# Exploring a nanobody interface with a protein kinase

The target is a serine/threonine protein kinase from a tetrapod, represented by this sequence: MPRVKAAQAGRQSSAKRHLAEQFAVGEIITDMAKKEWKVGLPIGQGGFGCIYLADMNSSESVGSDAPCVVKVEPSDNGPLFTELKFYQRAAKPEQIQKWIRTRKLKYLGVPKYWGSGLHDKNGKSYRFMIMDRFGSDLQKIYEANAKRFSRKTVLQLSLRILDILEYIHEHEYVHGDIKASNLLLNYKNPDQVYLVDYGLAYRYCPEGVHKEYKEDPKRCHDGTIEFTSIDAHNGVDTEKILQV

The binder is a nanobody, which starts as: DVQLVESGGGSVQAGGSLRLSCAASGKSVKFSLGGWFRQAPGKEREGVAAGFTSNGATYYADSVKGRFTVSLDNAENTVYLQMNSLKPEDTALYYCAAKGASSSSGYYAYEYDYWGQGTQVTVSS

Co-folded model of the target and the binder:
């Protein structure tokens, strides 16, 4: 990959101006399981790529109430690869539903993985992932609510976050970046909160291999080190997140 | 606290043109993304066009490609939709939507932050 890396490093400002054209609106894309999806309007752009409204393929246009989104990045670049590995291993709908039934939960705030694939356009290769759609994050809601949450709200959010942490820990993952801006409401059910952004997540093996848990020093610059270490532990660190 | 206000709607005969504009009322808000949605009677609201201020990239529904042009004026913080060669099936209530220049993750805080109340466009044959 040296030619692609060198070109992207030397052309990132120019190439970024063209990354937003990764999909056409109304385009039909096919995931690795041969399911077809239709792409709608874009709803976000990060430094790595773009996110669009998405729905299963049909004769209708993708509307404002689309149930899914598609995230897309260049196939050899960006955090989507790490995030995709987490979702493929731990976030398939059947895994999540089995856990919900076994633990008698109303819901589990882990986004469901619906599909992924590669997409070639104009000689460039892109990786995409189809995910549940979310609405506002808790940081924005907190700020819009005069920077206050009631005690009852904080306790209920803490319980749901603990459910999430139990699940990902049981599947040998550490999230690595729990904060209010990574806690999003479900788009259609705004009383449900989901933990997103598994681009920093990593896997550990607590069984059979005695691997000491450590903070990752490269994730800690000039503060917030407590957030990078908290998701291996329990609800004490959840209070720091919700105090925002 | 911030409300988008659409203008430029109205009635026009088929083949005609209209230009919709959309600006924030109240405090000035810098937009990173602006878009247009529409809802015809008895149908779901659908995406029409969108554009990013950062690189000028634009996106269009197949039904409007080549006829509609979206643009964003970053200096005026205004979203426009130029609609040419209008057809009766373009008759709908048109909504402006925009995303602010939030510093949160671009992927996970991806809802349009602001919405207008809509402006009616009616195209008669």
């Amino acid at each position: 990959m040296p030619r692609v890396k060198a070109a992207q490093a030397g052309r990132q400002s120019s190439a970024k101006r063209h990354l937003a054209e990764q999909f056409a609106v109304g385009e039909i894309i096919t995931d690795m399981a041969k399911k077809e999806w239709k792409v709608g309007l874009p709803i976000g752009q990060g430094g790595f790529g773009c996110i669009y409204l998405a729905d299963m393929n049909s004769s209708e246009s993708v509307g404002s109430d689309a149930p899914c989104v598609v995230k897309v990045e260049p196939s050899d670049n960006g955090p989507l690869f790490t995030e995709l590995k987490f979702y493929q291993r731990a976030a398939k709908p059947e895994q999540i539903q089995k856990w919900i039934r076994t633990r008698k939960l109303k819901y589990l705030g882990v986004p469901k993985y619906w599909g992924s694939g590669l997409h070639d356009k104009n000689g460039k290769s892109y990786r995409f992932m189809i995910m549940d759609r979310f609405g506002s994050d808790l940081q924005k809601i907190y700020e819009a609510n005069a920077k206050r949450f009631s005690r009852k709200t904080v306790l209920q959010l803490s319980l749901r976050i603990l459910d999430i942490l139990e699940y990902i820990h049981e599947h040998e993952y550490v999230h690595g970046d729990i904060k209010a801006s990574n806690l999003l409401l479900n788009y259609k059910n705004p009383d449900q909160v989901y933990l997103v952004d598994y681009g920093l997540a990593y896997r550990y093996c607590p069984e059979g291999v005695h691997k000491e848990y450590k903070e990752d020093p490269k994730r800690c610059h000039d503060g917030t080190i407590e957030f990078t270490s908290i998701d291996a532990h329990n609800g004490v660190d959840t209070e720091k997140i919700l105090q925002v | 606290d911030v409300q988008l206000v659409e203008s430029g709607g109205g009635s026009v005969q088929a083949g005609g043109s209209l230009r919709l504009s959309c600006a924030a009322s109240g405090k000035s808000v810098k937009f990173s993304l602006g878009g247009w949605f529409r809802q015809a009677p008895g149908k779901e609201r659908e995406g029409v066009a969108a554009g990013f201020t950062s690189n000028g990239a634009t996106y269009y529904a197949d039904s409007v490609k080549g006829r509609f042009t979206v643009s964003l004026d970053n200096a005026e913080n205004t979203v426009y939709l130029q609609m040419n060669s209008l057809k009766p099936e373009d008759t709908a209530l048109y909504y402006c939507a925009a995303k602010g220049a939030s510093s949160s993750s671009g992927y996970y805080a991806y809802e349009y932050d602001y919405w207008g109340q809509g402006t009616q466009v009616t195209v008669s044959s």

The kinase site includes a largely nonpolar stretch from Leu41 to Gln45, a hydrophobic region around Ile51 and Val196, and the positively charged Arg133 and Lys140. All structures and binding outcomes here are computational estimates, not measurements.

Numbering is sequential along each chain. Substituted residues belong to the nanobody, and their contact partners to the kinase. Each trial is compared with the parent sequence, the best design so far.

## Trial 1

Phenylalanine 52 changes to isoleucine and tyrosine 110 to phenylalanine. Phe52, in the CDR2 loop, covers Pro42, Gly44, Gln45 and Cys50; Tyr110, in CDR3, meets Ile43, Ile51, Val69 and Phe134. The predicted effect is strongly negative, with no reliable binding arrangement. Isoleucine may fit less well than a flat ring, though either substitution could be responsible.

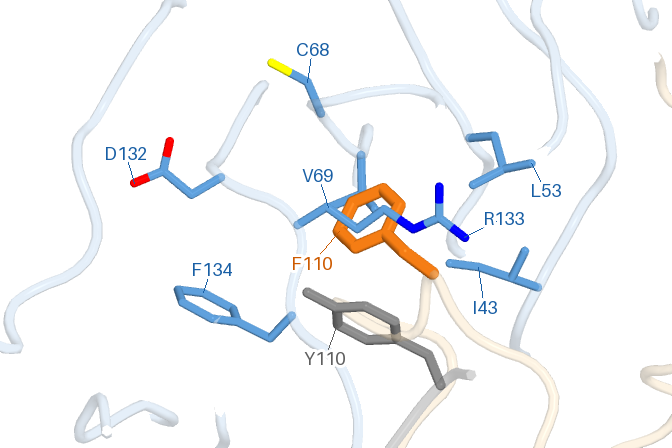
Tyrosine 110 (gray) to phenylalanine (orange), with target Ile43, Val69 and Phe134 in blue. The close-ups each come from a single predicted structure, whose polar contacts are dashed; some don't hold up in repeat predictions, and the text doesn't count them.

## Trial 2

In CDR3, serine 104 changes to threonine and glutamate 111 to aspartate. Ser104 grazes Asp137, while Glu111 forms a salt bridge with Arg133 and rests against Gly135 and Tyr187.

The pair is expected to enhance affinity and enters the parent sequence. Thr104 brushes Ser181, and Asp111 keeps the bridge. Nanobody Tyr59 and Tyr110 gain hydrogen bonds to target Tyr52 and Lys71, respectively, suggesting that the benefit comes from neighbors settling differently.

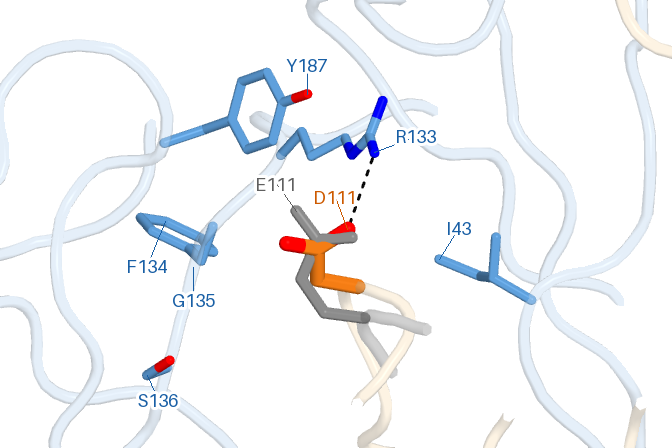
Glutamate 111 to aspartate, with target Arg133 and Tyr187.

## Trial 3

Serine 103, which lacks a steady partner, changes to proline, and tyrosine 110 to serine. Tyr110 contacts Val69, Phe134, Leu184 and Val196 and hydrogen-bonds to Lys71. Here the predicted effect is negative. The nanobody sits differently, with Pro103 against Gly199 and Leu200 and Ser110 bonded to Gln45, which apparently fails to replace the ring's hydrophobic packing.

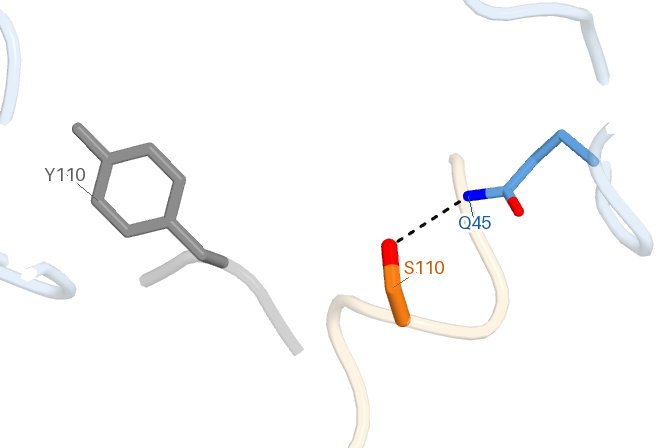
Tyrosine 110 to serine, with target Gln45.

## Trial 4

Asparagine 55 to proline accompanies aspartate 113 to tryptophan. Asn55 brushes Gln45, and Asp113 forms a salt bridge and backbone hydrogen bond with Lys140. Affinity is expected to fall sharply, and placement becomes uncertain. Losing the charge pair or constraining CDR2 could explain this.

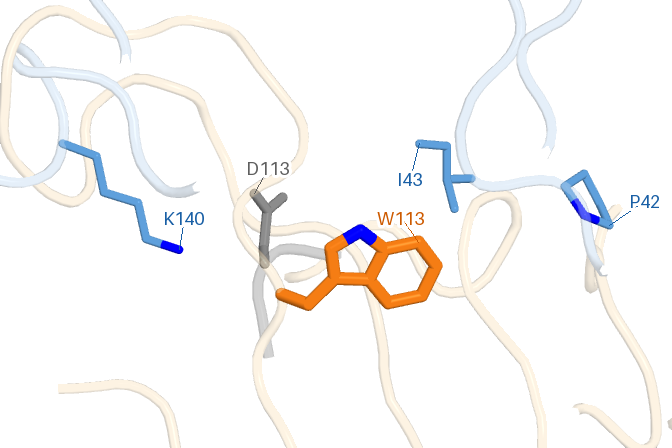
Aspartate 113 to tryptophan, with target Ile43 and Lys140.

## Trial 5

Threonine 58 changes to isoleucine, tyrosines 107 and 112 to phenylalanine, and tyrosine 108 to arginine. Hydrogen bonds link Thr58's backbone to Glu21, Tyr107 to Glu73, and Tyr112 to Pro42's backbone; Tyr108 skims Ile51 and Lys71. A strongly negative effect is predicted, without a dependable complex. Missing hydroxyls or repulsion from target Lys71 may contribute.

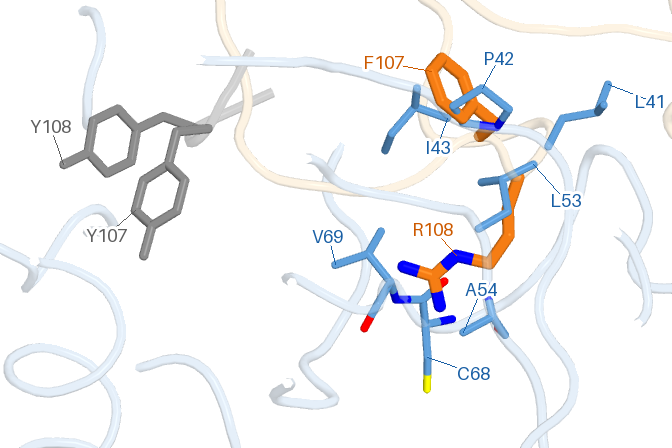
Tyrosine 108 to arginine and tyrosine 107 to phenylalanine, with target Leu41, Ile43 and Leu53.

## Trial 6

Leucine 33 to valine, in CDR1, joins tyrosine 108 to phenylalanine. Leu33 lies against Pro42 and Ile43, while Tyr108 lightly contacts Ile51 and Lys71. Together the substitutions are expected to reduce affinity. Phe108 remains peripheral and Val33 reaches only Ile43, so the shorter side chain may sacrifice useful packing.

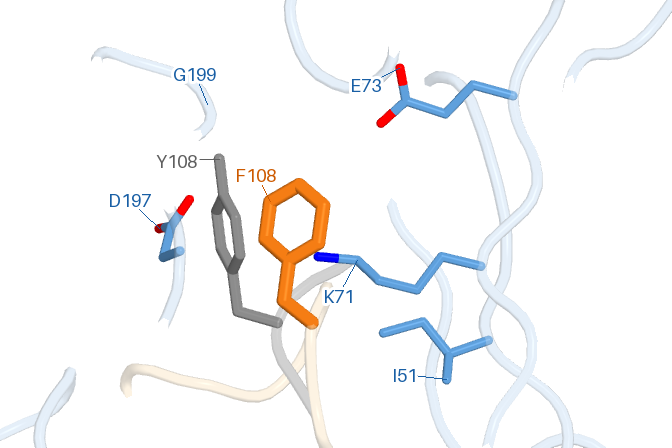
Tyrosine 108 to phenylalanine, with target Ile51, Lys71 and Asp197.

## Trial 7

This trial takes serine 54 to aspartate, asparagine 55 to glutamine, glycine 106 to serine and tyrosine 107 to lysine. Ser54 hydrogen-bonds to Gln45, which Asn55 and Gly106 graze; Tyr107 engages Lys71 and Glu73. The predicted effect is strongly negative. No clear binding mode emerges, and disturbed bonding to Gln45 is only one possible cause.

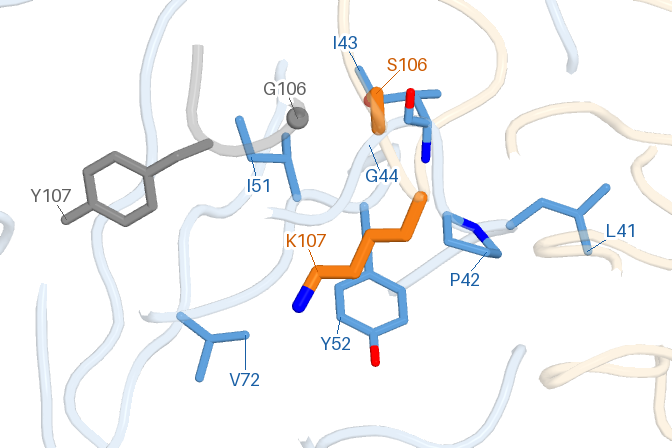
Tyrosine 107 to lysine and glycine 106 to serine, with target Ile43, Gly44 and Ile51.

## Trial 8

Leucine 33 changes to isoleucine, phenylalanine 52 and serine 105 to glycine, and tyrosine 108 to phenylalanine. Leu33 and Phe52 together cover Pro42 through Gln45, whereas the others make little contact. Affinity is expected to drop greatly, and the nanobody cannot be placed reliably. Removing the Phe52 ring plausibly leaves a gap.

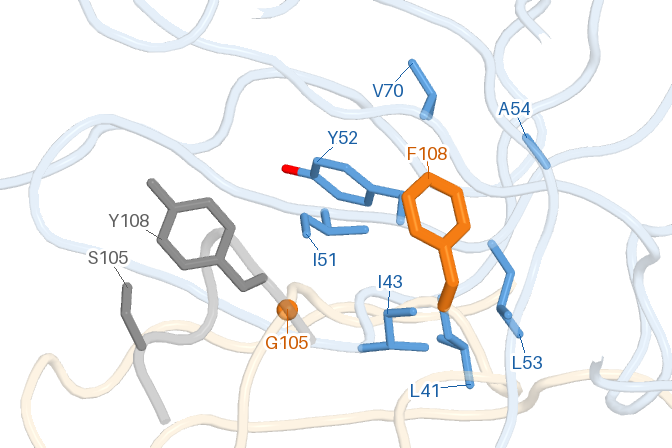
Tyrosine 108 to phenylalanine and serine 105 to glycine, with target Ile43, Ile51 and Leu53.

## Trial 9

Leucine 33 to phenylalanine comes with aspartate 111 to leucine. Leu33 touches Pro42 and Ile43; Asp111 pairs with Arg133 and contacts Tyr187. The predicted effect is negative. Phe33 retains only Pro42, while Leu111 meets Gly135 and Ser136. The lost salt bridge probably matters, although the Tyr59 and Tyr110 hydrogen bonds the nanobody gains in trial 2 also disappear.

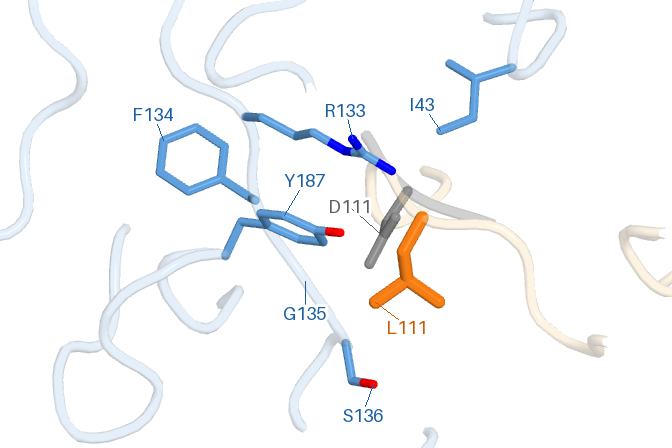
Aspartate 111 to leucine, with target Arg133, Gly135 and Ser136.

## Trial 10

Tyrosine 59 changes to valine and alanine 109 to arginine. Tyr59 spans Glu21, Val25, Pro42 and Tyr52, while Ala109 just reaches Ile43, Gly44 and Ile51. These substitutions are expected to reduce affinity greatly, leaving no trustworthy arrangement. Valine may cover too little surface, or arginine may force charge into nonpolar surroundings.

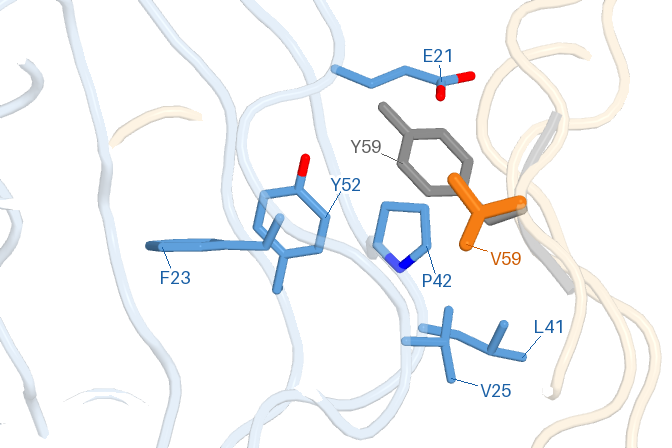
Tyrosine 59 to valine, with target Val25, Pro42 and Tyr52.

## Trial 11

Tyrosine 107 changes to arginine, tyrosines 108 and 110 to serine, and alanine 109 to leucine. Tyr107 engages Lys71 and Glu73, Tyr108 and Ala109 graze Ile51, and Tyr110 lies among Val69, Phe134, Leu184 and Val196.

The predicted effect is positive, and this becomes the parent sequence. The nanobody shifts, placing Leu109 against Ile51, Met131 and Val196. Ser108 meets Gly44, Ser110 makes only light contacts, and Arg107 has no steady partner. Nanobody Asn55 gains a hydrogen bond to Gln45, while nanobody Lys99 and Asp111 bond to the backbones of Ile43 and Gly135, respectively.

Leucine may take over as the hydrophobic anchor, which would explain why Ser110 is tolerated here in contrast to trial 3. No individual contribution is isolated, however.

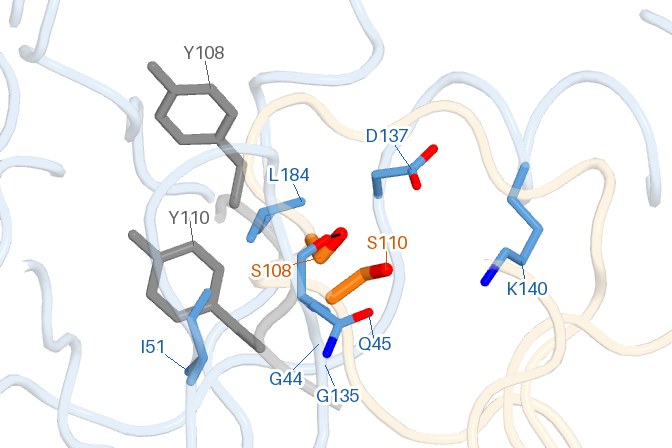
Tyrosines 108 and 110 to serine, with target Gly44, Gly135 and Leu184.

## Trial 12

The substitutions are leucine 33 to aspartate, glycine 56 to glutamate, serine 108 to arginine and leucine 109 to proline. Leu33 touches Ile43, Gly56 lacks a steady partner, Ser108 meets Gly44, and Leu109 contacts Ile51, Met131 and Val196. The predicted effect is strongly negative, with the binding geometry unresolved. Losing both leucines probably removes important hydrophobic packing.

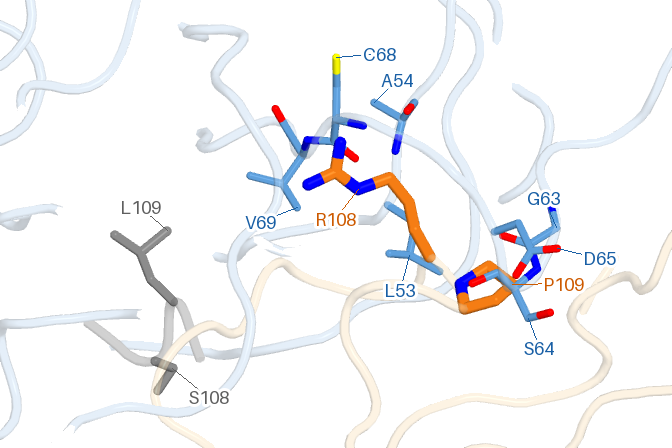
Leucine 109 to proline and serine 108 to arginine, with target Leu53, Ser64 and Val69.

## Trial 13

Asparagine 55 changes to serine, glycine 106 to arginine, and serine 110 and tyrosine 112 to glycine. Asn55 bonds to Gln45, Gly106 brushes Ser181, and Ser110 skims Gly135; Tyr112 rests on Ile43 and bonds to Pro42's backbone. Much weaker affinity is expected, and no convincing complex forms. Removing the tyrosine and loosening CDR3 could both contribute.

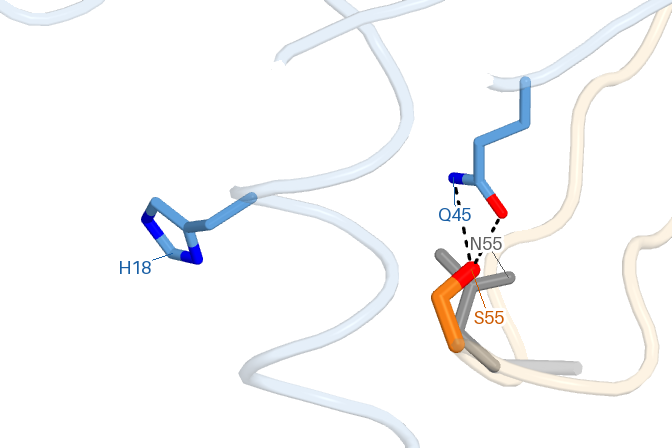
Asparagine 55 to serine, with target His18 and Gln45.

## Trial 14

Phenylalanine 52 to tyrosine accompanies asparagine 55 to aspartate. Phe52 covers Pro42, Gly44, Gln45 and Cys50, and Asn55 bonds to Gln45. Despite the similar shapes, the predicted effect is strongly negative, with no reliable placement. The added hydroxyl or charge may be costly to bury.

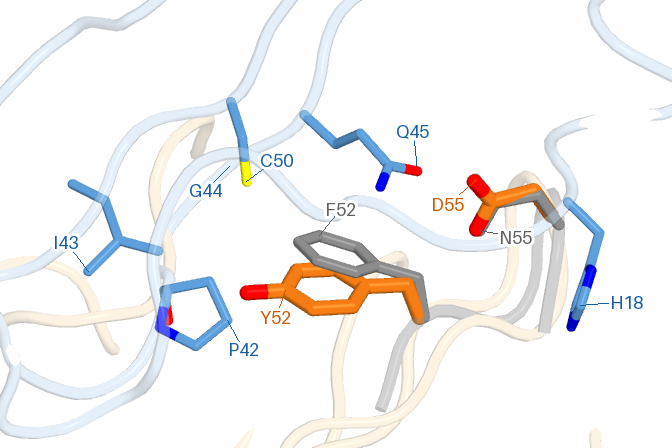
Phenylalanine 52 to tyrosine and asparagine 55 to aspartate, with target Pro42, Gln45 and Cys50.

## What the predictions favor

The best design carries the substitutions from trials 2 and 11, which are expected to enhance affinity greatly over the start. Its interface is modelled with confidence, and its sequence is: DVQLVESGGGSVQAGGSLRLSCAASGKSVKFSLGGWFRQAPGKEREGVAAGFTSNGATYYADSVKGRFTVSLDNAENTVYLQMNSLKPEDTALYYCAAKGASSTSGRSLSDYDYWGQGTQVTVSS

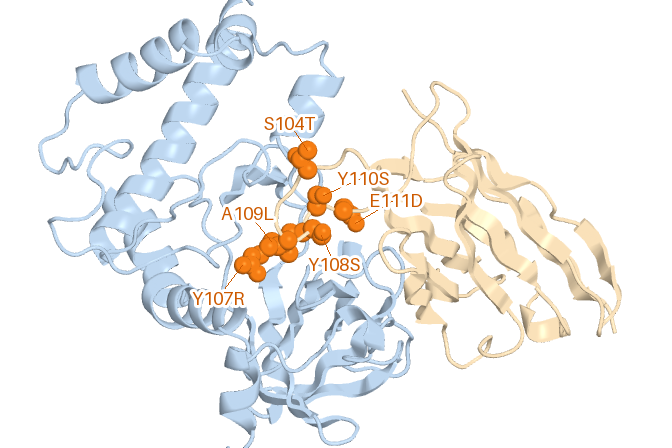
The final complex, with the target pale blue, the nanobody pale orange and substituted side chains as orange spheres.

The predictions favor covering the target's Pro42 to Gln45 stretch with nanobody Leu33 and the aromatic Phe52, Tyr59 and Tyr112, while neutral polar Ser54 and Asn55 bond to Gln45. They also favor a hydrophobic CDR3 anchor near target Val196, here Leu109 flanked by serines, and acidic residues at nanobody positions 111 and 113 facing Arg133 and Lys140.

Because substitutions always come in groups, these preferences remain inferences. They argue against shrinking the aromatic cover over Pro42, charging hydrophobic positions, breaking salt bridges, or removing an anchor without supplying another.